User: What surface does this four-helix minibinder cover on its target, a MarR family DNA-binding transcriptional regulator from an unclassified Brevibacterium?

Target: MELGTADLRILWMFADGKSRTLKEIAAELSLEQSTVNRQINAAMAEGLLQRSRRSGDSAHEISRTEKGARIFEDDVATALTAFASGLDALGDRVDDFLEDFTRFVAAYGSAVRPDDSAVGSDTQ

Starting binder: SNYFTFFFLQADDLVEALEEQKDPKKLKMALEVVTALAAGGIYALFGRELAQEFLDEVEKMAKEGKSNEEIAKKVIEIYRKYKKYFDRYLKAKQ

Backbone model:
Amino acid sequence: MELGTADLRILWMFADGKSRTLKEIAAELSLEQSTVNRQINAAMAEGLLQRSRRSGDSAHEISRTEKGARIFEDDVATALTAFASGLDALGDRVDDFLEDFTRFVAAYGSAVRPDDSAVGSDTQ
Amino acid sequence: SNYFTFFFLQADDLVEALEEQKDPKKLKMALEVVTALAAGGIYALFGRELAQEFLDEVEKMAKEGKSNEEIAKKVIEIYRKYKKYFDRYLKAKQ
């Protein structure tokens, strides 16, 4: 894959196509400003991000390039296809698996939530 | 697609259960399950390295002696950040 971990994290944030200042990026990612500066500069050097001219003089705003958006979409599509392929390997049993997973989640969620009713679930 | 939306709906339910839990024993049990589910979701959409980074942060907090309540708050925060990014992506694809 062309995207490293830092680039992928940043490009997920930019999935909405919006521009952001370095301050906004640092705040949203909960990273040190120096770390964000290095990662953004590296991504710009790779042609994934660019300075935005949204307000005409805002050299501080960062946005995706066409290349960055295309590579990100390819990585996401690969991940989604891999997940779907894993489920498709279950063949005719995919719907049964998803139903069983839903049943497990509902039962476990109920067991761990506060509840004053213990009918049928009290095994101690 | 539909599969990820479905799984995130299920994970959201368990995250809410974790956030509501006040009994220390049930909190620890719920934390373990939610951490595993969050790691799986991060791995599937965001890659192995980001999932490992998440698990490493949880382990670091445990080794530092943080309470399960503190760790749960961080797990929920990280999960919701990644969920927000996926929701943002889905909205942009409409």

Model: It covers a largely helical surface. Binder helices 1 and 2 lie along a hydrophobic stretch that includes target F83, L98, F101 and Y108, with R113 just beyond. Helices 3 and 4 meet a more polar region around target R9, W12 and E28. Every structure here is predicted, and every binding outcome is inferred from those structures without measurement.

User: The starting design is the first template. What does F46R do to it? Binder F46, on helix 2, rests against target W12.

Model: The variant is expected to be a weaker binder, so the template stays. No reliable bound arrangement emerges, which leaves the arginine's contacts unknown. Losing an aromatic partner for W12 and bringing positive charge near target R9 could both contribute.

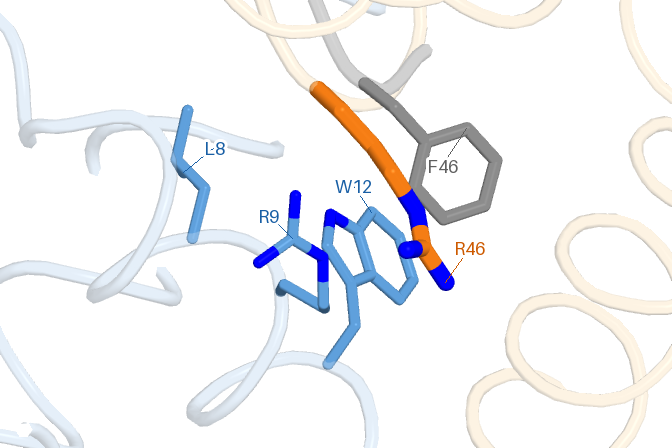
F46R beside target L8, R9 and W12, with the old side chain gray, the new one orange and target residues blue. In every panel, a dashed line is a polar contact in that particular model; the discussion ignores those that don't recur across predictions.

User: How about G41L/Y85P? Binder G41, on helix 2, has no consistent target contact, while Y85, on helix 4, touches target W12, M13 and E28.

Model: This pair is expected to make a stronger binder and becomes the template. L41 also lacks a consistent contact, and P85 keeps W12 and M13 but leaves E28. Binder K81 now reaches E28, and L45 gains a backbone hydrogen bond with W12, although binder K84 loses its salt bridge to E28. Leucine may steady the fold, or proline may reseat helix 4, but their effects cannot be separated.

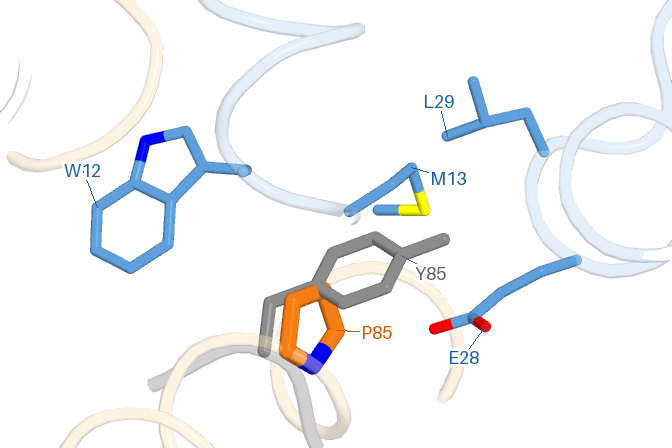
Y85P with target W12, M13, E28 and L29.

User: What happens with F4I? Binder F4, early in helix 1, lies against target L80 and F83.

Model: A stronger binder is expected, and I4 is carried forward. Isoleucine touches the same residues, so the contacts alone do not explain the gain. A compact, branched hydrophobic side chain may fit there more comfortably than a ring.

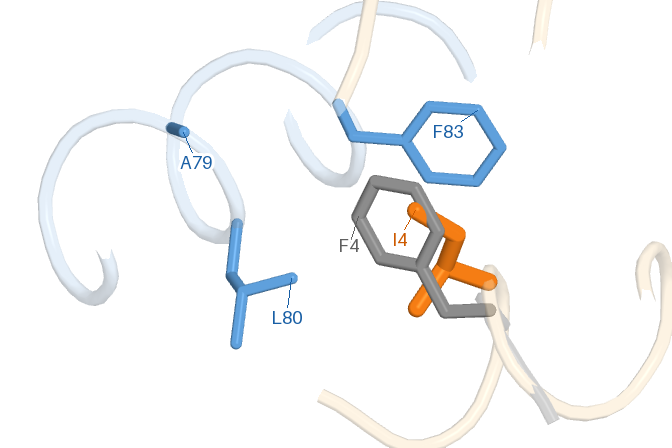
F4I with target A79, L80 and F83.

User: And A30L, where the binder's helix 2 alanine touches target V112?

Model: The design is expected to bind about as well as the template, which is kept. Leucine retains V112 and also reaches target Y108. There seems to be room for the extra bulk, but little reward for it.

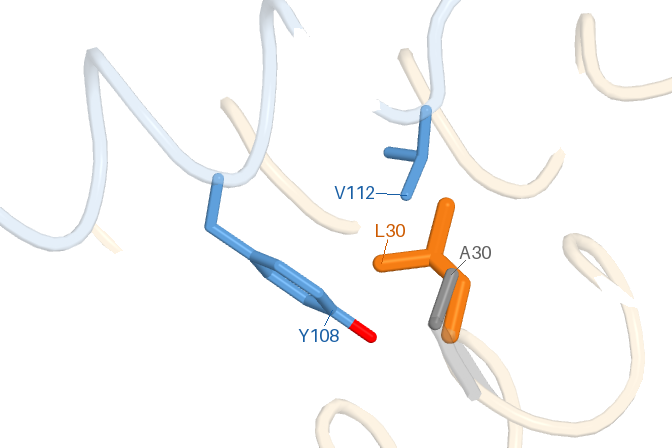
A30L with target Y108 and V112.

User: What about A44Y? Binder A44, also on helix 2, sits against target F83.

Model: That is expected to be a much weaker binder, and alanine stays. Tyrosine still touches F83 but finds no new partner, while binder R88 loses its packing against target D16. The likely problem is crowding, with a large ring in a space suited to a methyl group.

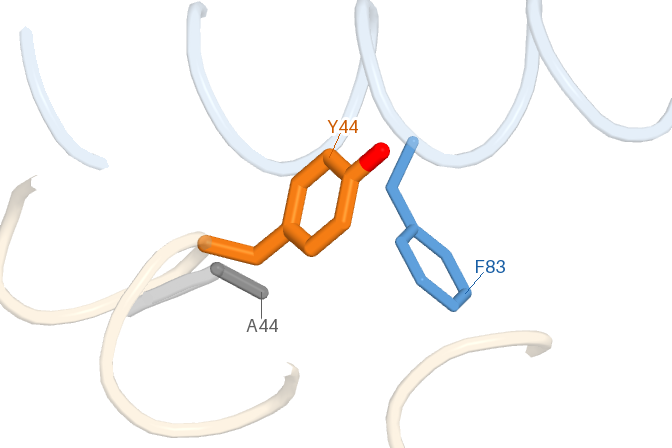
A44Y with target F83.

User: How does F6R fare? Binder F6, on helix 1, covers target L98 and F101.

Model: Predicted binding is essentially unchanged, so the template keeps F6. Arginine leaves F101, stays on L98 and forms a salt bridge with target D95. Binder Y3 also shifts toward D95, away from target F83, A84 and L87. The charge pairing may roughly offset the lost hydrophobic contact.

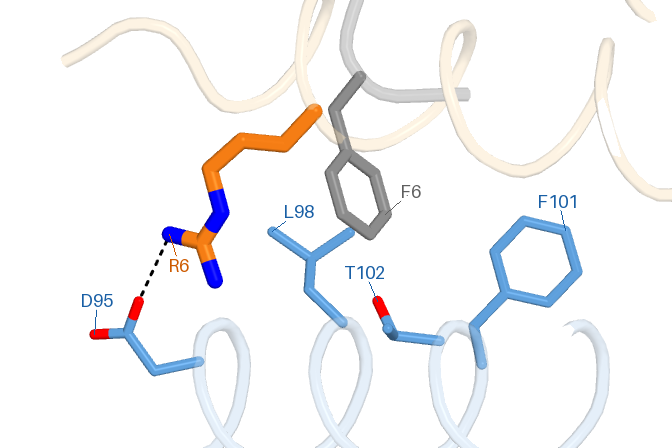
F6R with target D95, L98, F101 and T102.

User: Take M29E/L50I. Binder M29, on helix 2, packs against target Y108 and has a backbone hydrogen bond with it. L50, on helix 3, touches target T5 and R9.

Model: Together they are expected to give a stronger binder, and both enter the template. E29 keeps the hydrogen bond without the packing, and I50 keeps the same partners. On helix 1, binder D13 gains contact with target V105, and L14 with Y108. That helix may settle more closely, though neither substitution can be credited alone.

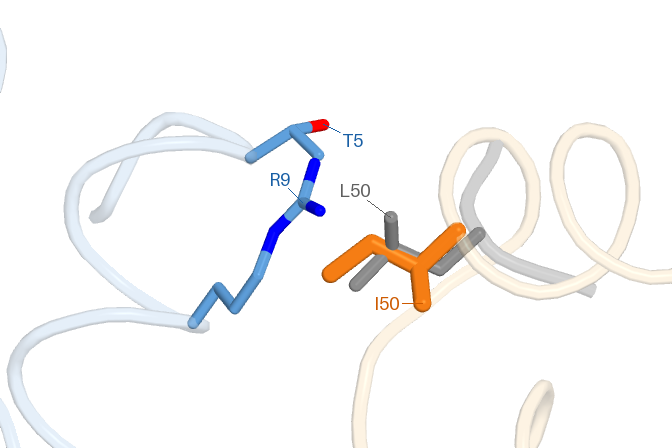
L50I with target T5 and R9.

User: What does A17R do? Binder A17, on helix 1, nestles against target G109, V112 and R113.

Model: The expectation is a weaker binder, so it is dropped. Arginine hydrogen-bonds to the backbone of G109 but loses V112 and R113. Binder D13 also loses its salt bridge and backbone hydrogen bond with R113. A long, positive side chain probably displaces the target's arginine from its acidic partner.

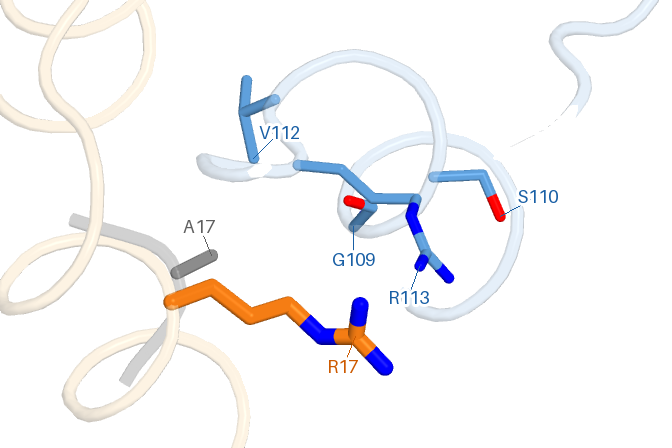
A17R with target G109, S110, V112 and R113.

User: Consider L14A/Y82R. Binder L14, on helix 1, contacts target V105 and Y108, and Y82, on helix 4, lies against target R9.

Model: A far weaker binder is expected, and neither is kept. A14 stays on Y108 and adds a backbone hydrogen bond with it, but no longer reaches V105. R82 puts positive charge beside R9, and the salt bridge from binder D13 to target R113 disappears. Lost hydrophobic bulk, charge repulsion or both could be responsible.

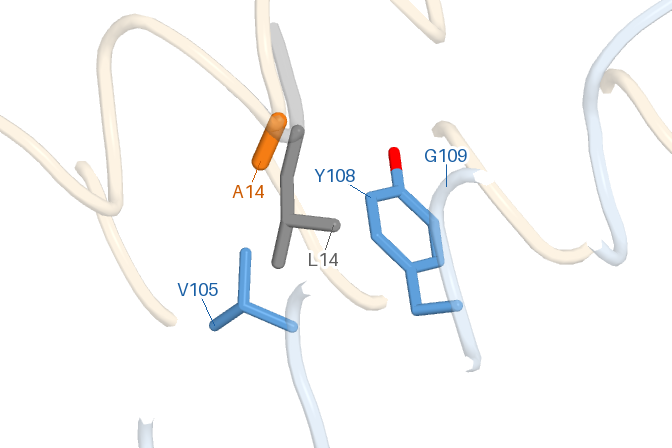
L14A with target V105, Y108 and G109.

User: And L14M/E20R? Besides replacing that leucine, it changes binder E20, on helix 1, which touches target P114 and forms a salt bridge with R113.

Model: This combination is expected to be a weaker binder, leaving the template as it is. Methionine keeps V105 and Y108 and adds target F104. R20 only grazes P114, and the salt bridges to R113 from both binder positions 13 and 20 are gone. Charge reversal is a plausible cause, but the methionine's own effect is unresolved.

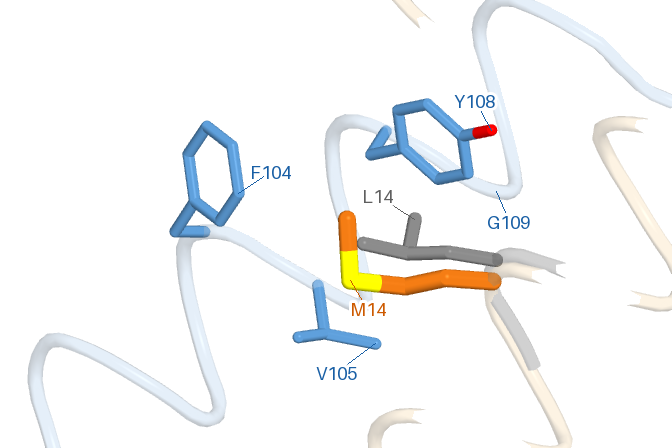
L14M with target F104, V105, Y108 and G109.

User: What about I4Q, replacing the binder isoleucine that lies on target L80 and F83?

Model: With glutamine, the design is expected to be a much weaker binder, so I4 remains. Q4 touches the same residues, but its polar amide is probably costly to bury against them. Phenylalanine, isoleucine and glutamine all reach this patch, which suggests that chemistry and fit matter more than simply making contact.

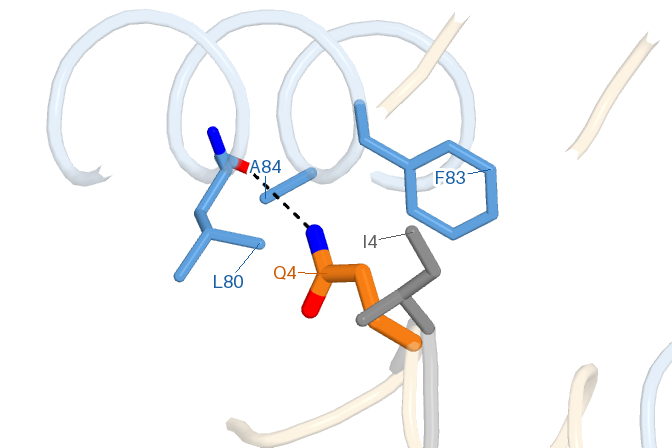
I4Q with target L80, F83 and A84.

User: How does L14Q/I50L turn out? Binder L14 touches target V105 and Y108, and I50 touches target T5 and R9.

Model: It is expected to be a far weaker binder and is set aside. Q14 hydrogen-bonds to the backbone of V105 but loses Y108, and binder D13 loses its backbone hydrogen bond with target R113. L50 keeps the same partners. Since earlier templates carried L50, the polar residue at 14 is the likelier cause, although this trial does not isolate it.

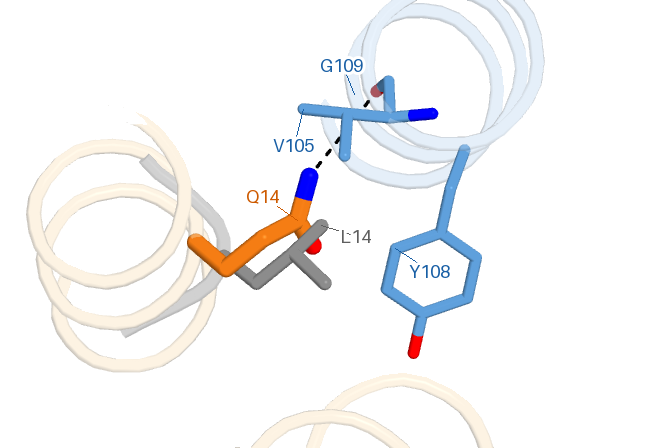
L14Q with target V105, Y108 and G109.

User: What comes of E29D? Binder E29 has a backbone hydrogen bond with target Y108.

Model: The shorter acid is expected to yield a stronger binder, and D29 joins the template. The hydrogen bond persists. Across the interface, binder F46 gains contact with target R9, and Y82 hydrogen-bonds to it. Nothing local explains the gain, though a small shift in how the binder sits might.

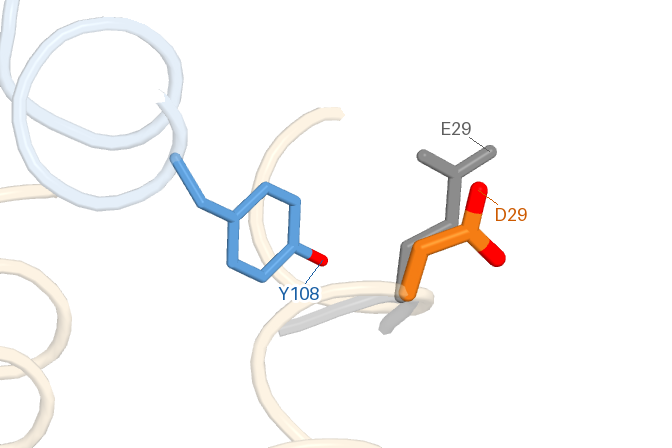
E29D with target Y108.

User: What of F7L/K84M? Binder F7, on helix 1, sits among target F83, L87, F97, L98 and F101. K84, on helix 4, only brushes target E28.

Model: The result is expected to be a much weaker binder, so both are discarded. L7 retains just F83 and F101, and binder F6 loses F101. M84 packs against E28 but has no charge to pair with it. An underfilled hydrophobic pocket seems the likeliest explanation, with a contribution from methionine still possible.

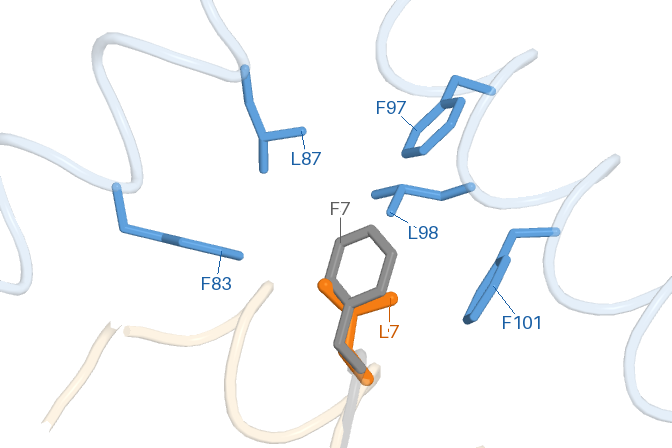
F7L with target F83, L87, F97, L98 and F101.

User: And D13N? Binder D13 touches target V105 and holds R113 through a salt bridge and a backbone hydrogen bond.

Model: A weaker binder is expected, and aspartate stays. Asparagine loses both links to R113 and hardly reaches V105. Further along helix 1, binder Y3 slips off target F83 and A84. Because the two side chains are similar in size, the missing negative charge is probably what matters.

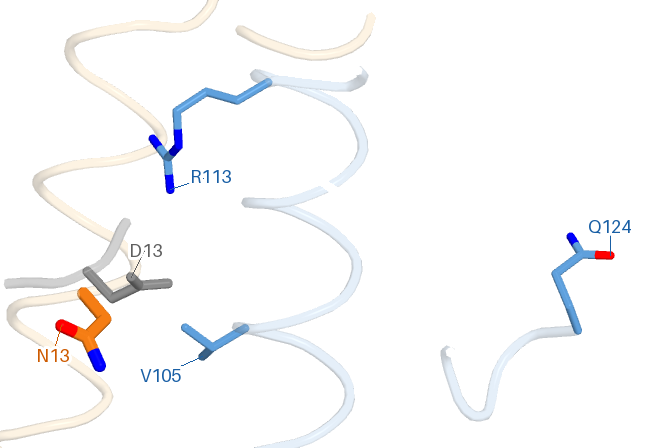
D13N with target V105, R113 and Q124.

User: What does R88K do? Binder R88, on helix 4, forms salt bridges with target D16 and E28 while lying near target R20.

Model: It is expected to be a weaker binder, so arginine is retained. Lysine loses those salt bridges yet remains near the like-charged R20. Binder F46 and Y82 also lose their packing against target R9. Arginine's longer reach and broad guanidinium group probably span the acids in a way lysine cannot.

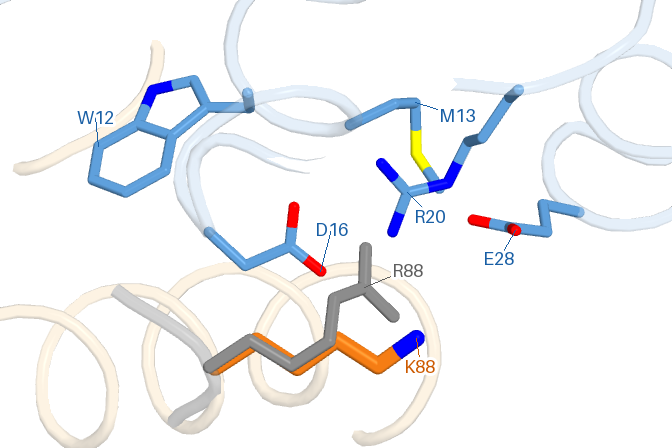
R88K with target W12, M13, D16, R20 and E28.

User: Which design is best overall?

Model: The template established by E29D, which differs from the start by F4I/M29D/G41L/L50I/Y85P. It is expected to be a much stronger binder than the starting design, and its interface is predicted with confidence.

Final binder: SNYITFFFLQADDLVEALEEQKDPKKLKDALEVVTALAAGLIYALFGREIAQEFLDEVEKMAKEGKSNEEIAKKVIEIYRKYKKPFDRYLKAKQ

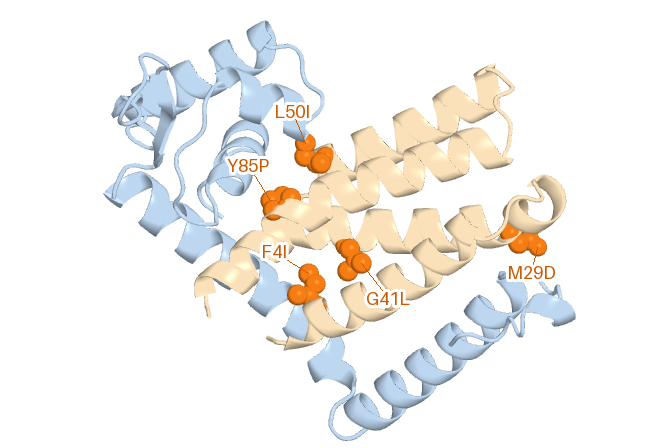
The whole final complex, with the target pale blue, the binder pale orange and side chains that differ from the start as orange spheres.

User: So what does this target want from a binder?

Model: The predictions favor hydrophobic side chains matched to the space along the target's F83-to-Y108 stretch. That means isoleucine at binder position 4, a small residue at 44 and, judging from paired substitutions, phenylalanine at 7 and leucine at 14. Positions 6 and 30 are more forgiving.

Around target R113, they favor acids at binder 13 and probably 20, with alanine at 17 leaving room. Beside target Y108, aspartate is preferred to glutamate at binder 29. In the more polar region, they favor binder F46 against target W12 and R9, and binder R88 between target D16 and E28. Binder L41, I50 and P85 belong to the favored design, though their individual value is unknown.

The changes to avoid are polar groups buried against the hydrophobic stretch, bulk at binder 17 or 44, lysine in place of R88, and positive charge beside target R9 or R113.